Researcher: The target is a PadR family transcriptional regulator from Nocardiopsaceae, and the binder is a nanobody. Residues are numbered sequentially along each chain.

Target sequence: MHDVKITITVAKVLKAFLEDASAPRYGFDLMRDTQLASGTLYPILARLEKAEWLTSEFEDIDEEAEGRPARRFYTITANGASSARIGLAELHAQIWPGARRFRLGHQEGTA

Starting nanobody: QVQLQESGGGLVQAGGSLRLSCAASGNTSSIYIMGWYRQAPGKEREFVAAIMRRGTAYYADSVKGRFTISRDNAKNTVYLQMNSLKPEDTAVYYCASMGYDYWGQGTQVTVSS

In silico complex, binder last:
Amino acid sequence: MHDVKITITVAKVLKAFLEDASAPRYGFDLMRDTQLASGTLYPILARLEKAEWLTSEFEDIDEEAEGRPARRFYTITANGASSARIGLAELHAQIWPGARRFRLGHQEGTA
Amino acid sequence: QVQLQESGGGLVQAGGSLRLSCAASGNTSSIYIMGWYRQAPGKEREFVAAIMRRGTAYYADSVKGRFTISRDNAKNTVYLQMNSLKPEDTAVYYCASMGYDYWGQGTQVTVSS
């Protein structure tokens, strides 16, 4: 398990990916969807990518022919999606301790 | 500016197939990723499939193995081949580009049991 500290701002980014986990995302679209500035968002994306929760790549275009720079897009990994769901559940339990007990007792019926 | 026009929706029996098309016009050089989203009544819009200009495709888990996205770059058109349709696939299907910056008007797909 990679060590990613899930703050409120990291949680906003993870929730944006988990809404449509298989969909690729541009950084600009993530700024819009999370309402985070680039100076906050991109360090989070870098940390998540270093932890292998995300992958990224640039558009494969001829920049001169297209008249624009290639843009980077991100995809959450299967491991990242699983780890994000666990981390978001733990954050929720820390914020609302009564909810933590309910969620743990409800999960899977036998856990 | 980019305009997206969907077509190919309709009524089909469960187990049947439909093919949706999305034609892009305008400044299409700005488009790299095109895709399909759907919205059933009372539900939020959800991701279905996307394709990059060079053919790499992404699918929601609920449609993997049944739906295939493809594109014809010469026509600036993206297709969604939908096989083995289920009543749960009933929704308005929207074509979208560039992380939802451009959207079509939607085309209704109804799958009867």

Both the structures and the effects on binding here are computed estimates, and no experiment has tested them. The first edit is in CDR2: arginine 53 to tyrosine. How does it fare?

Modeller: Far worse than the starting design, by the score. Arg53 forms a salt bridge with the target's Glu66, although the target's Arg68, of like charge, is also close. Tyrosine is neutral and cannot replace that salt bridge, which may be the cost. The model finds no reliable placement for the new side chain, so the starting design stays the current lead.

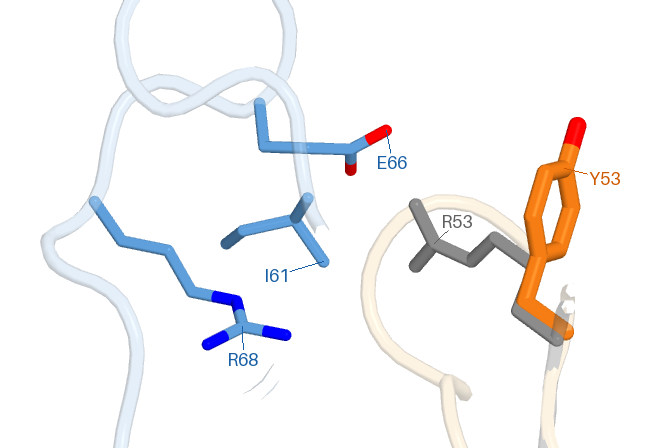
Arginine 53 to tyrosine, with the old side chain in gray, the new one in orange and the target's Ile61, Glu66 and Arg68 in blue. The close-ups each come from a single predicted structure, whose polar contacts are dashed; the text goes by what most predictions agree on, which may be fewer bonds.

Researcher: Next, CDR1: tyrosine 32 to glutamine. Does a polar, non-aromatic side chain serve there?

Modeller: Predicted affinity decreases sharply. In the current lead, Tyr32 packs against the target's Glu59, Asp60, Ile61 and Phe73, and its side chain hydrogen-bonds to the backbone of Asp60. Glutamine can hydrogen-bond but has no aromatic ring to cover that mixed surface, a likely reason for the drop. Its own position is not modelled with any certainty. The lead is unchanged.

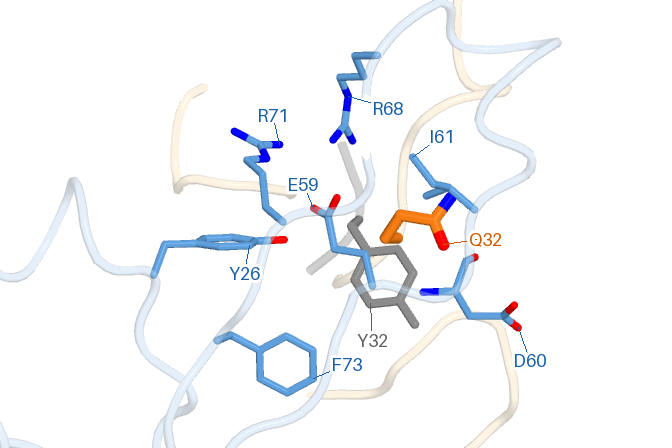
Tyrosine 32 to glutamine, beside the target's Tyr26, Glu59, Asp60, Ile61, Arg68, Arg71 and Phe73.

Researcher: And in CDR3, glycine 99 to arginine?

Modeller: This design is much less likely to bind, by the model. Gly99 has no side chain, and its backbone hydrogen-bonds to the target's Asp29. Arginine could in principle attract that acid, but it is also long and bulky, and probably fits poorly where glycine sat. The prediction doesn't settle where it goes. The starting design remains the current lead.

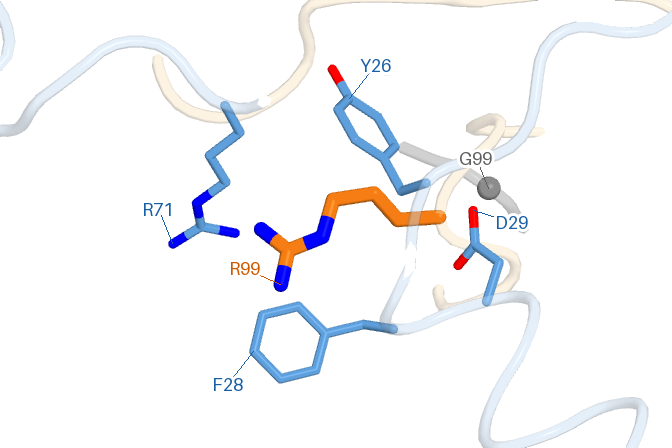
Glycine 99 to arginine, with the target's Tyr26, Phe28, Asp29 and Arg71.

Researcher: Back to position 32, with a greasy side chain this time: tyrosine 32 to methionine.

Modeller: Strongly inferior by the score. Methionine is hydrophobic, so it might be expected to keep some of the packing on the target's Ile61 and Phe73. But it has neither tyrosine's ring nor its hydroxyl, and so cannot make the side-chain hydrogen bond to Asp60's backbone. Those losses plausibly matter, though the methionine's pose is itself unclear. The lead stands.

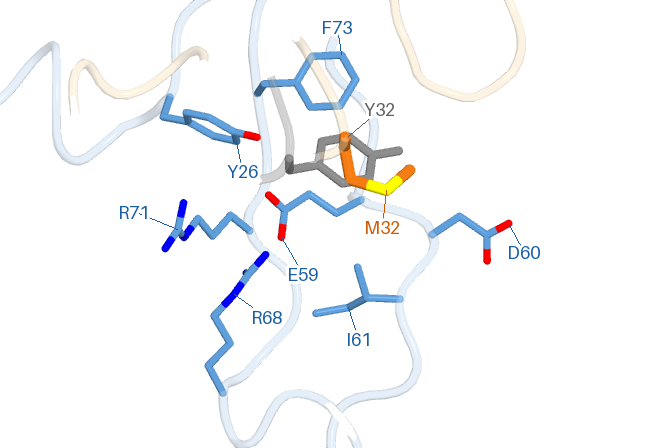
Tyrosine 32 to methionine, near the target's Tyr26, Glu59, Asp60, Ile61, Arg68, Arg71 and Phe73.

Researcher: Now tyrosine 100 to serine, in CDR3. What does the tyrosine do at the interface?

Modeller: The modelled interaction gets stronger with serine, and this design becomes the current lead. Neither Tyr100 nor Ser100 holds a lasting contact with the target. The visible change is next door, where the binder's Met98 now packs on the target's Pro24. A smaller residue at 100 may let the loop settle differently, but the contacts alone don't prove it.

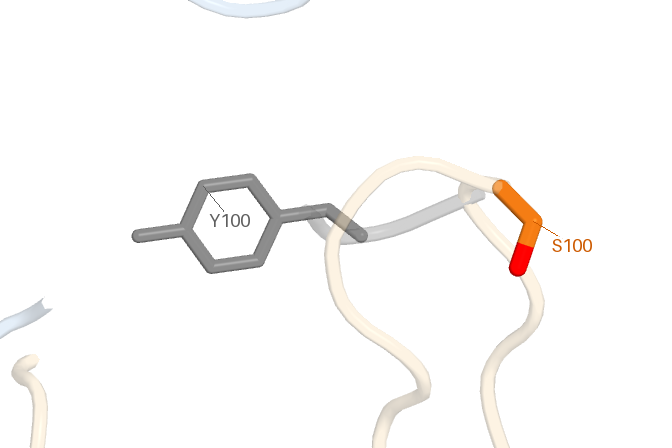
Tyrosine 100 to serine, with the old binder laid onto the new pose and no target residue close enough to be drawn.

Researcher: With serine 100 in place, consider glycine 99 to leucine. It is uncharged, unlike arginine.

Modeller: Predicted affinity again falls by a large margin. The glycine's backbone bond to the target's Asp29 is the contact at stake, and leucine's placement is too uncertain to say what replaces it. Since leucine carries no charge, added bulk is the simpler suspect. The Ser100 design stays in the lead.

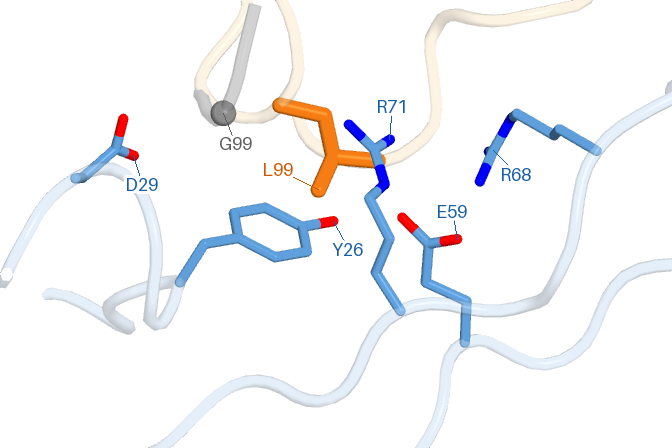
Glycine 99 to leucine, with the variant laid onto the earlier design's pose and the target's Tyr26, Asp29, Glu59, Arg68 and Arg71 drawn.

Researcher: The target has acids around position 32. What about tyrosine 32 to lysine?

Modeller: Much weaker, in the model's estimate. Lysine's positive charge might look suited to Glu59 and Asp60 on the target, yet it lacks the aromatic surface that Tyr32 lays against Ile61 and Phe73. Charge attraction apparently doesn't compensate. The lysine has no dependable modelled position, and the current lead is kept.

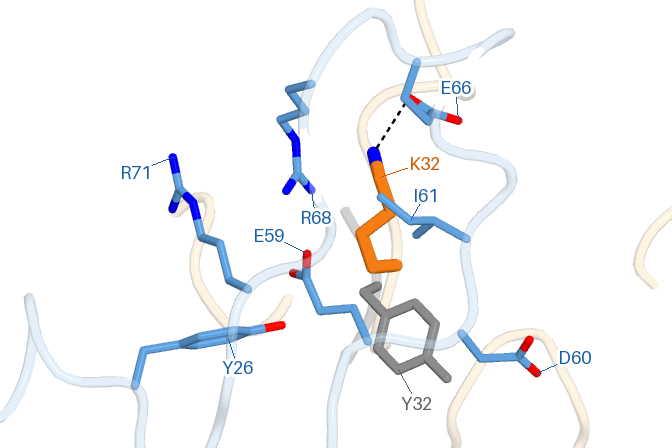
Tyrosine 32 to lysine, close to the target's Tyr26, Glu59, Asp60, Ile61, Glu66, Arg68 and Arg71.

Researcher: A subtler edit in CDR2: tyrosine 59 to phenylalanine, which removes only a hydroxyl.

Modeller: Predicted affinity is essentially unchanged, so the current lead stays as it is. Residue 59 contributes through its backbone, which hydrogen-bonds to the target's Ser22 before and after the edit. The side chain's hydroxyl makes no listed contact, which would explain why losing it costs so little.

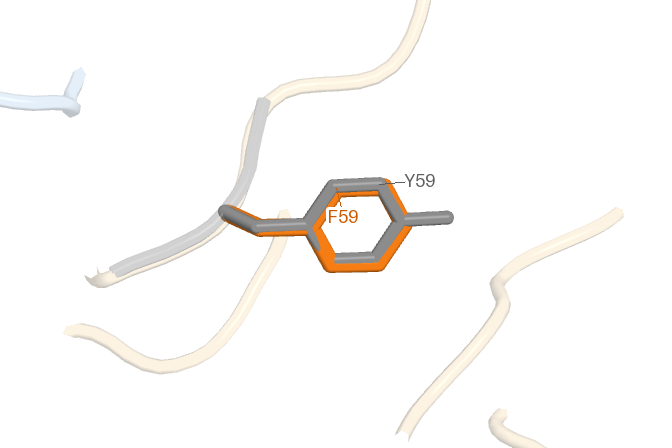
Tyrosine 59 to phenylalanine, with no target residue close enough to be drawn.

Researcher: In CDR1, isoleucine 33 to asparagine?

Modeller: This one is far less likely to bind, by the model. Ile33 packs on the target's Pro24, Tyr26 and Phe73, a largely hydrophobic patch. Asparagine is polar and suits such surroundings badly, probably the main problem. Its pose can't be trusted in detail. No change to the lead.

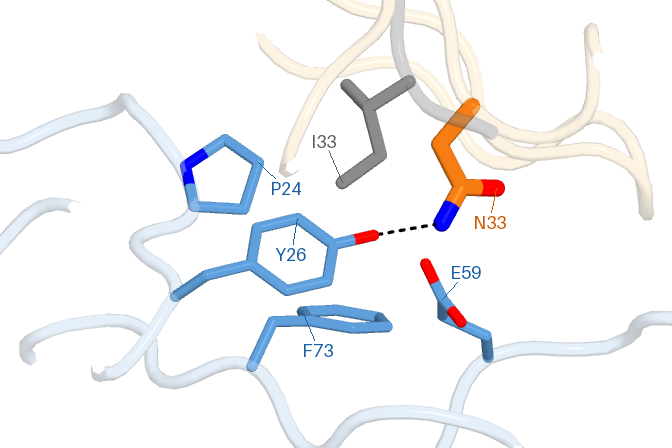
Isoleucine 33 to asparagine, facing the target's Pro24, Tyr26, Glu59 and Phe73.

Researcher: Does the serine at 100 change the answer for arginine 53 to tyrosine?

Modeller: No, it is still far inferior by the score. The salt bridge to the target's Glu66 disappears, and Tyr53 finds no stable partner of its own. The binder's Arg54 gains a side-chain hydrogen bond to the backbone of Asp60, which evidently doesn't make up the difference. Losing the positive charge remains the likeliest explanation. Arginine 53 is retained.

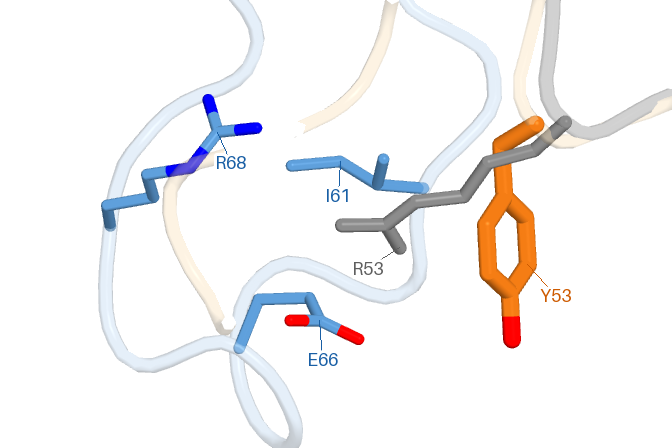
Arginine 53 to tyrosine in the serine 100 background, with the target's Ile61, Glu66 and Arg68.

Researcher: Then serine 29 to proline, in CDR1.

Modeller: The modelled interaction gets weaker, though not as drastically as with the edits at 53. Ser29's backbone hydrogen bond to the target's Arg68 is lost, and Pro29 makes only slight contact with Glu66. Elsewhere, the binder's Tyr58 gains packing on Thr75 while Met98 loses its packing on Pro24. Proline's rigid backbone may be what disrupts the bond. The lead holds.

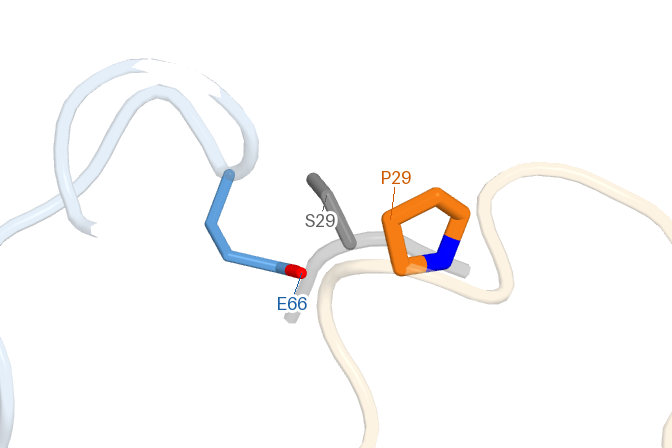
Serine 29 to proline, next to the target's Glu66.

Researcher: Aspartate 101 to asparagine, in CDR3, keeps the size but removes the charge.

Modeller: Predicted affinity decreases, by a clear but not extreme amount. In the current lead, Asp101 only grazes the target's Arg32, and Asn101 does the same, so the contacts look alike. The lost negative charge, which would attract that arginine even without close contact, is a reasonable explanation. Aspartate stays.

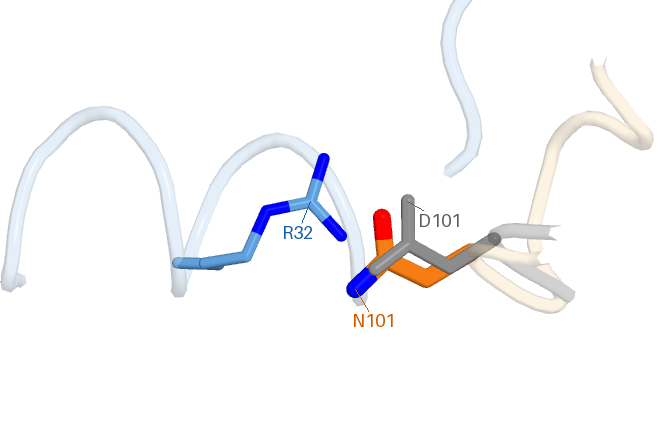
Aspartate 101 to asparagine, by the target's Arg32.

Researcher: Isoleucine 33 to valine is a much milder edit than asparagine. Does it pass?

Modeller: It doesn't: the design ranks far below the current lead. Valine still packs on the target's Tyr26 but loses contact with Pro24 and Phe73. It is hydrophobic too, only slightly smaller, so the pocket seems to need isoleucine's full size as well as its greasiness. Isoleucine 33 remains.

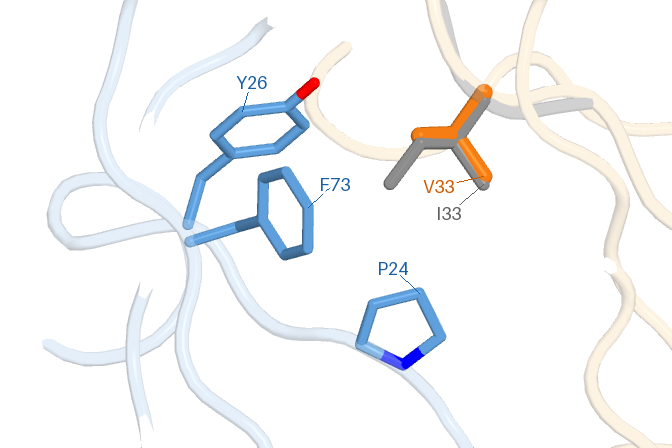
Isoleucine 33 to valine, with the target's Pro24, Tyr26 and Phe73.

Researcher: At position 99, how about glycine to methionine, a flexible side chain?

Modeller: Binding is predicted to be much weaker here too. Flexibility doesn't appear to rescue a large side chain where glycine's backbone meets the target's Asp29. The model can't place the methionine reliably, so the reason stays an inference from size. The current lead is untouched.

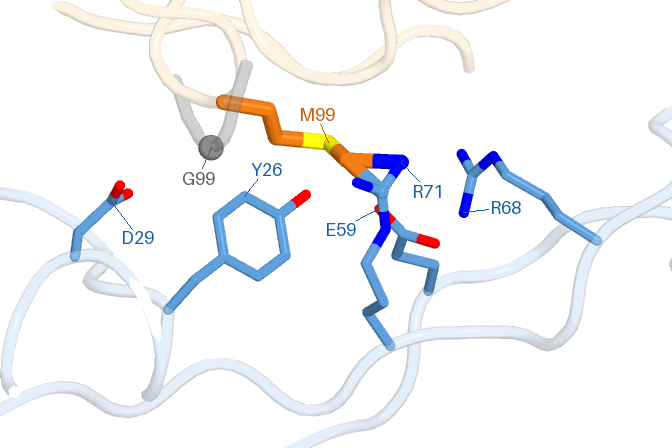
Glycine 99 to methionine, around the target's Tyr26, Asp29, Glu59, Arg68 and Arg71.

Researcher: And glycine 99 to aspartate, which is smaller and negatively charged?

Modeller: Strongly inferior again, even though Asp99 gains contacts: it packs on the target's Tyr26 and Arg71 and forms a salt bridge with Arg71. Against that, the backbone bond to Asp29 goes, and Asp99 sits near Glu59, another negative charge. Arg54 also loses its packing on Asp60, and Met98 its packing on Pro24. The new salt bridge seems not to repay these losses. Glycine is kept.

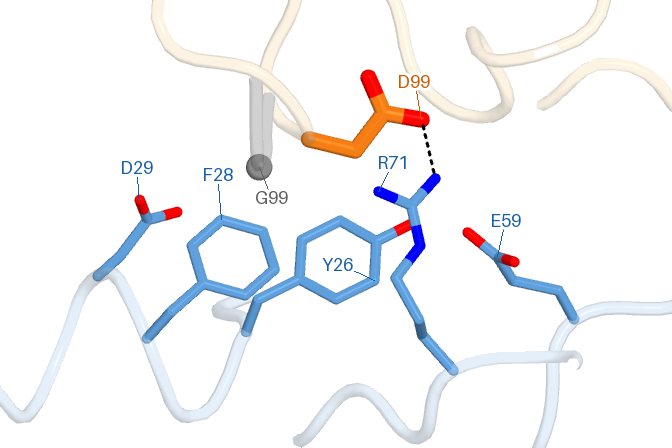
Glycine 99 to aspartate, with the target's Tyr26, Phe28, Asp29, Glu59 and Arg71.

Researcher: One residue earlier in CDR3: methionine 98 to phenylalanine.

Modeller: This design is superior by the score and becomes the current lead. Met98 packs on the target's Pro24 and Tyr26, and Phe98 packs on the same pair. An aromatic ring may suit that proline and tyrosine better. Gly99's backbone also gains a hydrogen bond to Arg71, while Arg54 loses its packing on Asp60.

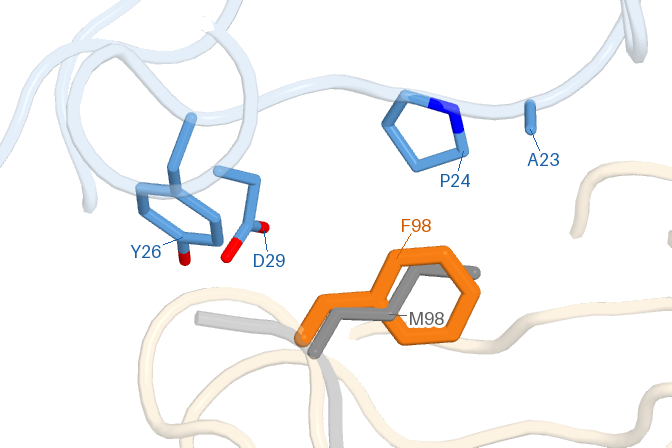
Methionine 98 to phenylalanine, with the target's Ala23, Pro24, Tyr26 and Asp29.

Researcher: On top of phenylalanine 98, methionine 52 to threonine, in CDR2?

Modeller: Predicted affinity increases, and the current lead now carries Thr52. That is not obvious from position 52 itself: Met52 packs on the target's Phe73, and Thr52 has no lasting contact. Nearby, though, the binder's Arg54 gives up a salt bridge with Glu57 and takes one with Asp60, packing on it as well. The smaller residue may leave room for this shift, but the contacts don't establish the cause.

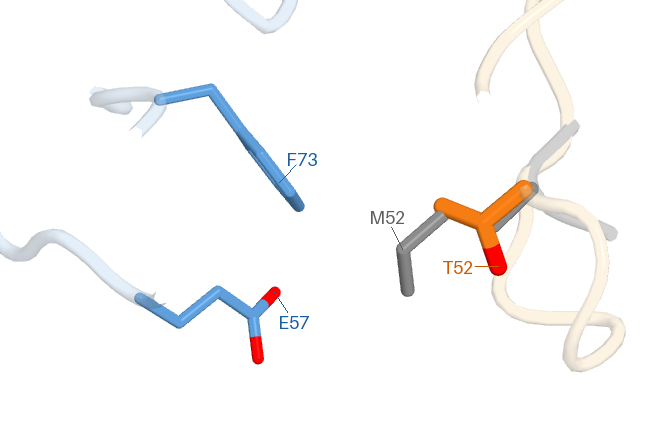
Methionine 52 to threonine, near the target's Glu57 and Phe73.

Researcher: So which design is best overall?

Modeller: The one combining serine 100, phenylalanine 98 and threonine 52. It is predicted to bind far better than the starting design.

Final nanobody: QVQLQESGGGLVQAGGSLRLSCAASGNTSSIYIMGWYRQAPGKEREFVAAITRRGTAYYADSVKGRFTISRDNAKNTVYLQMNSLKPEDTAVYYCASFGSDYWGQGTQVTVSS

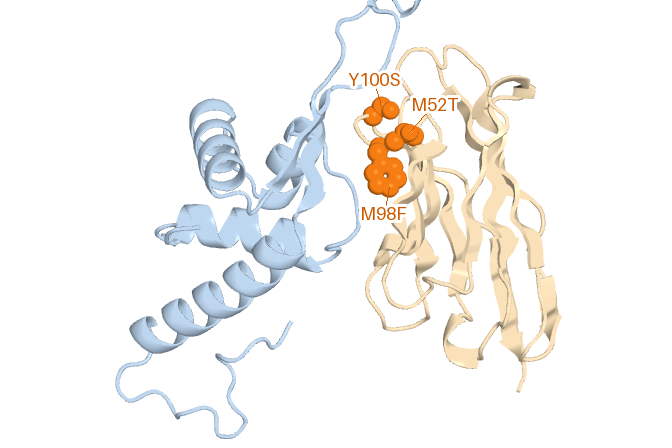
The whole final complex, with the target in pale blue, the binder in pale orange and the side chains that differ from the start as orange spheres.

Researcher: What does this target want from a binder, then?

Modeller: The predictions favor a greasy, well-filled centre ringed by matched charges. In CDR1, position 32 calls for tyrosine: polar, greasy and positively charged replacements all fail, though no other aromatic was tried. Position 33 wants isoleucine, since even valine falls well short against Pro24, Tyr26 and Phe73. In CDR3, an aromatic at 98 looks better than methionine on Pro24 and Tyr26.

Around that centre, the predictions favor arginine at 53 facing Glu66, and aspartate at 101 near Arg32. Arg54 pairs with Asp60 in the final model, but it was never edited, so its own worth is untested.

Some positions work through the backbone. Glycine at 99 is best left alone, as every side chain tried there does badly, whether charged or greasy. Proline is best avoided at 29. At 59, phenylalanine does as well as tyrosine.

Finally, smaller residues at 52 and 100 are favored even though neither touches the target steadily, and the reason remains open. What to avoid is clearer: losing charge at 53 or 101, shrinking or polarizing 33, and adding bulk at 99, even when it brings a new salt bridge.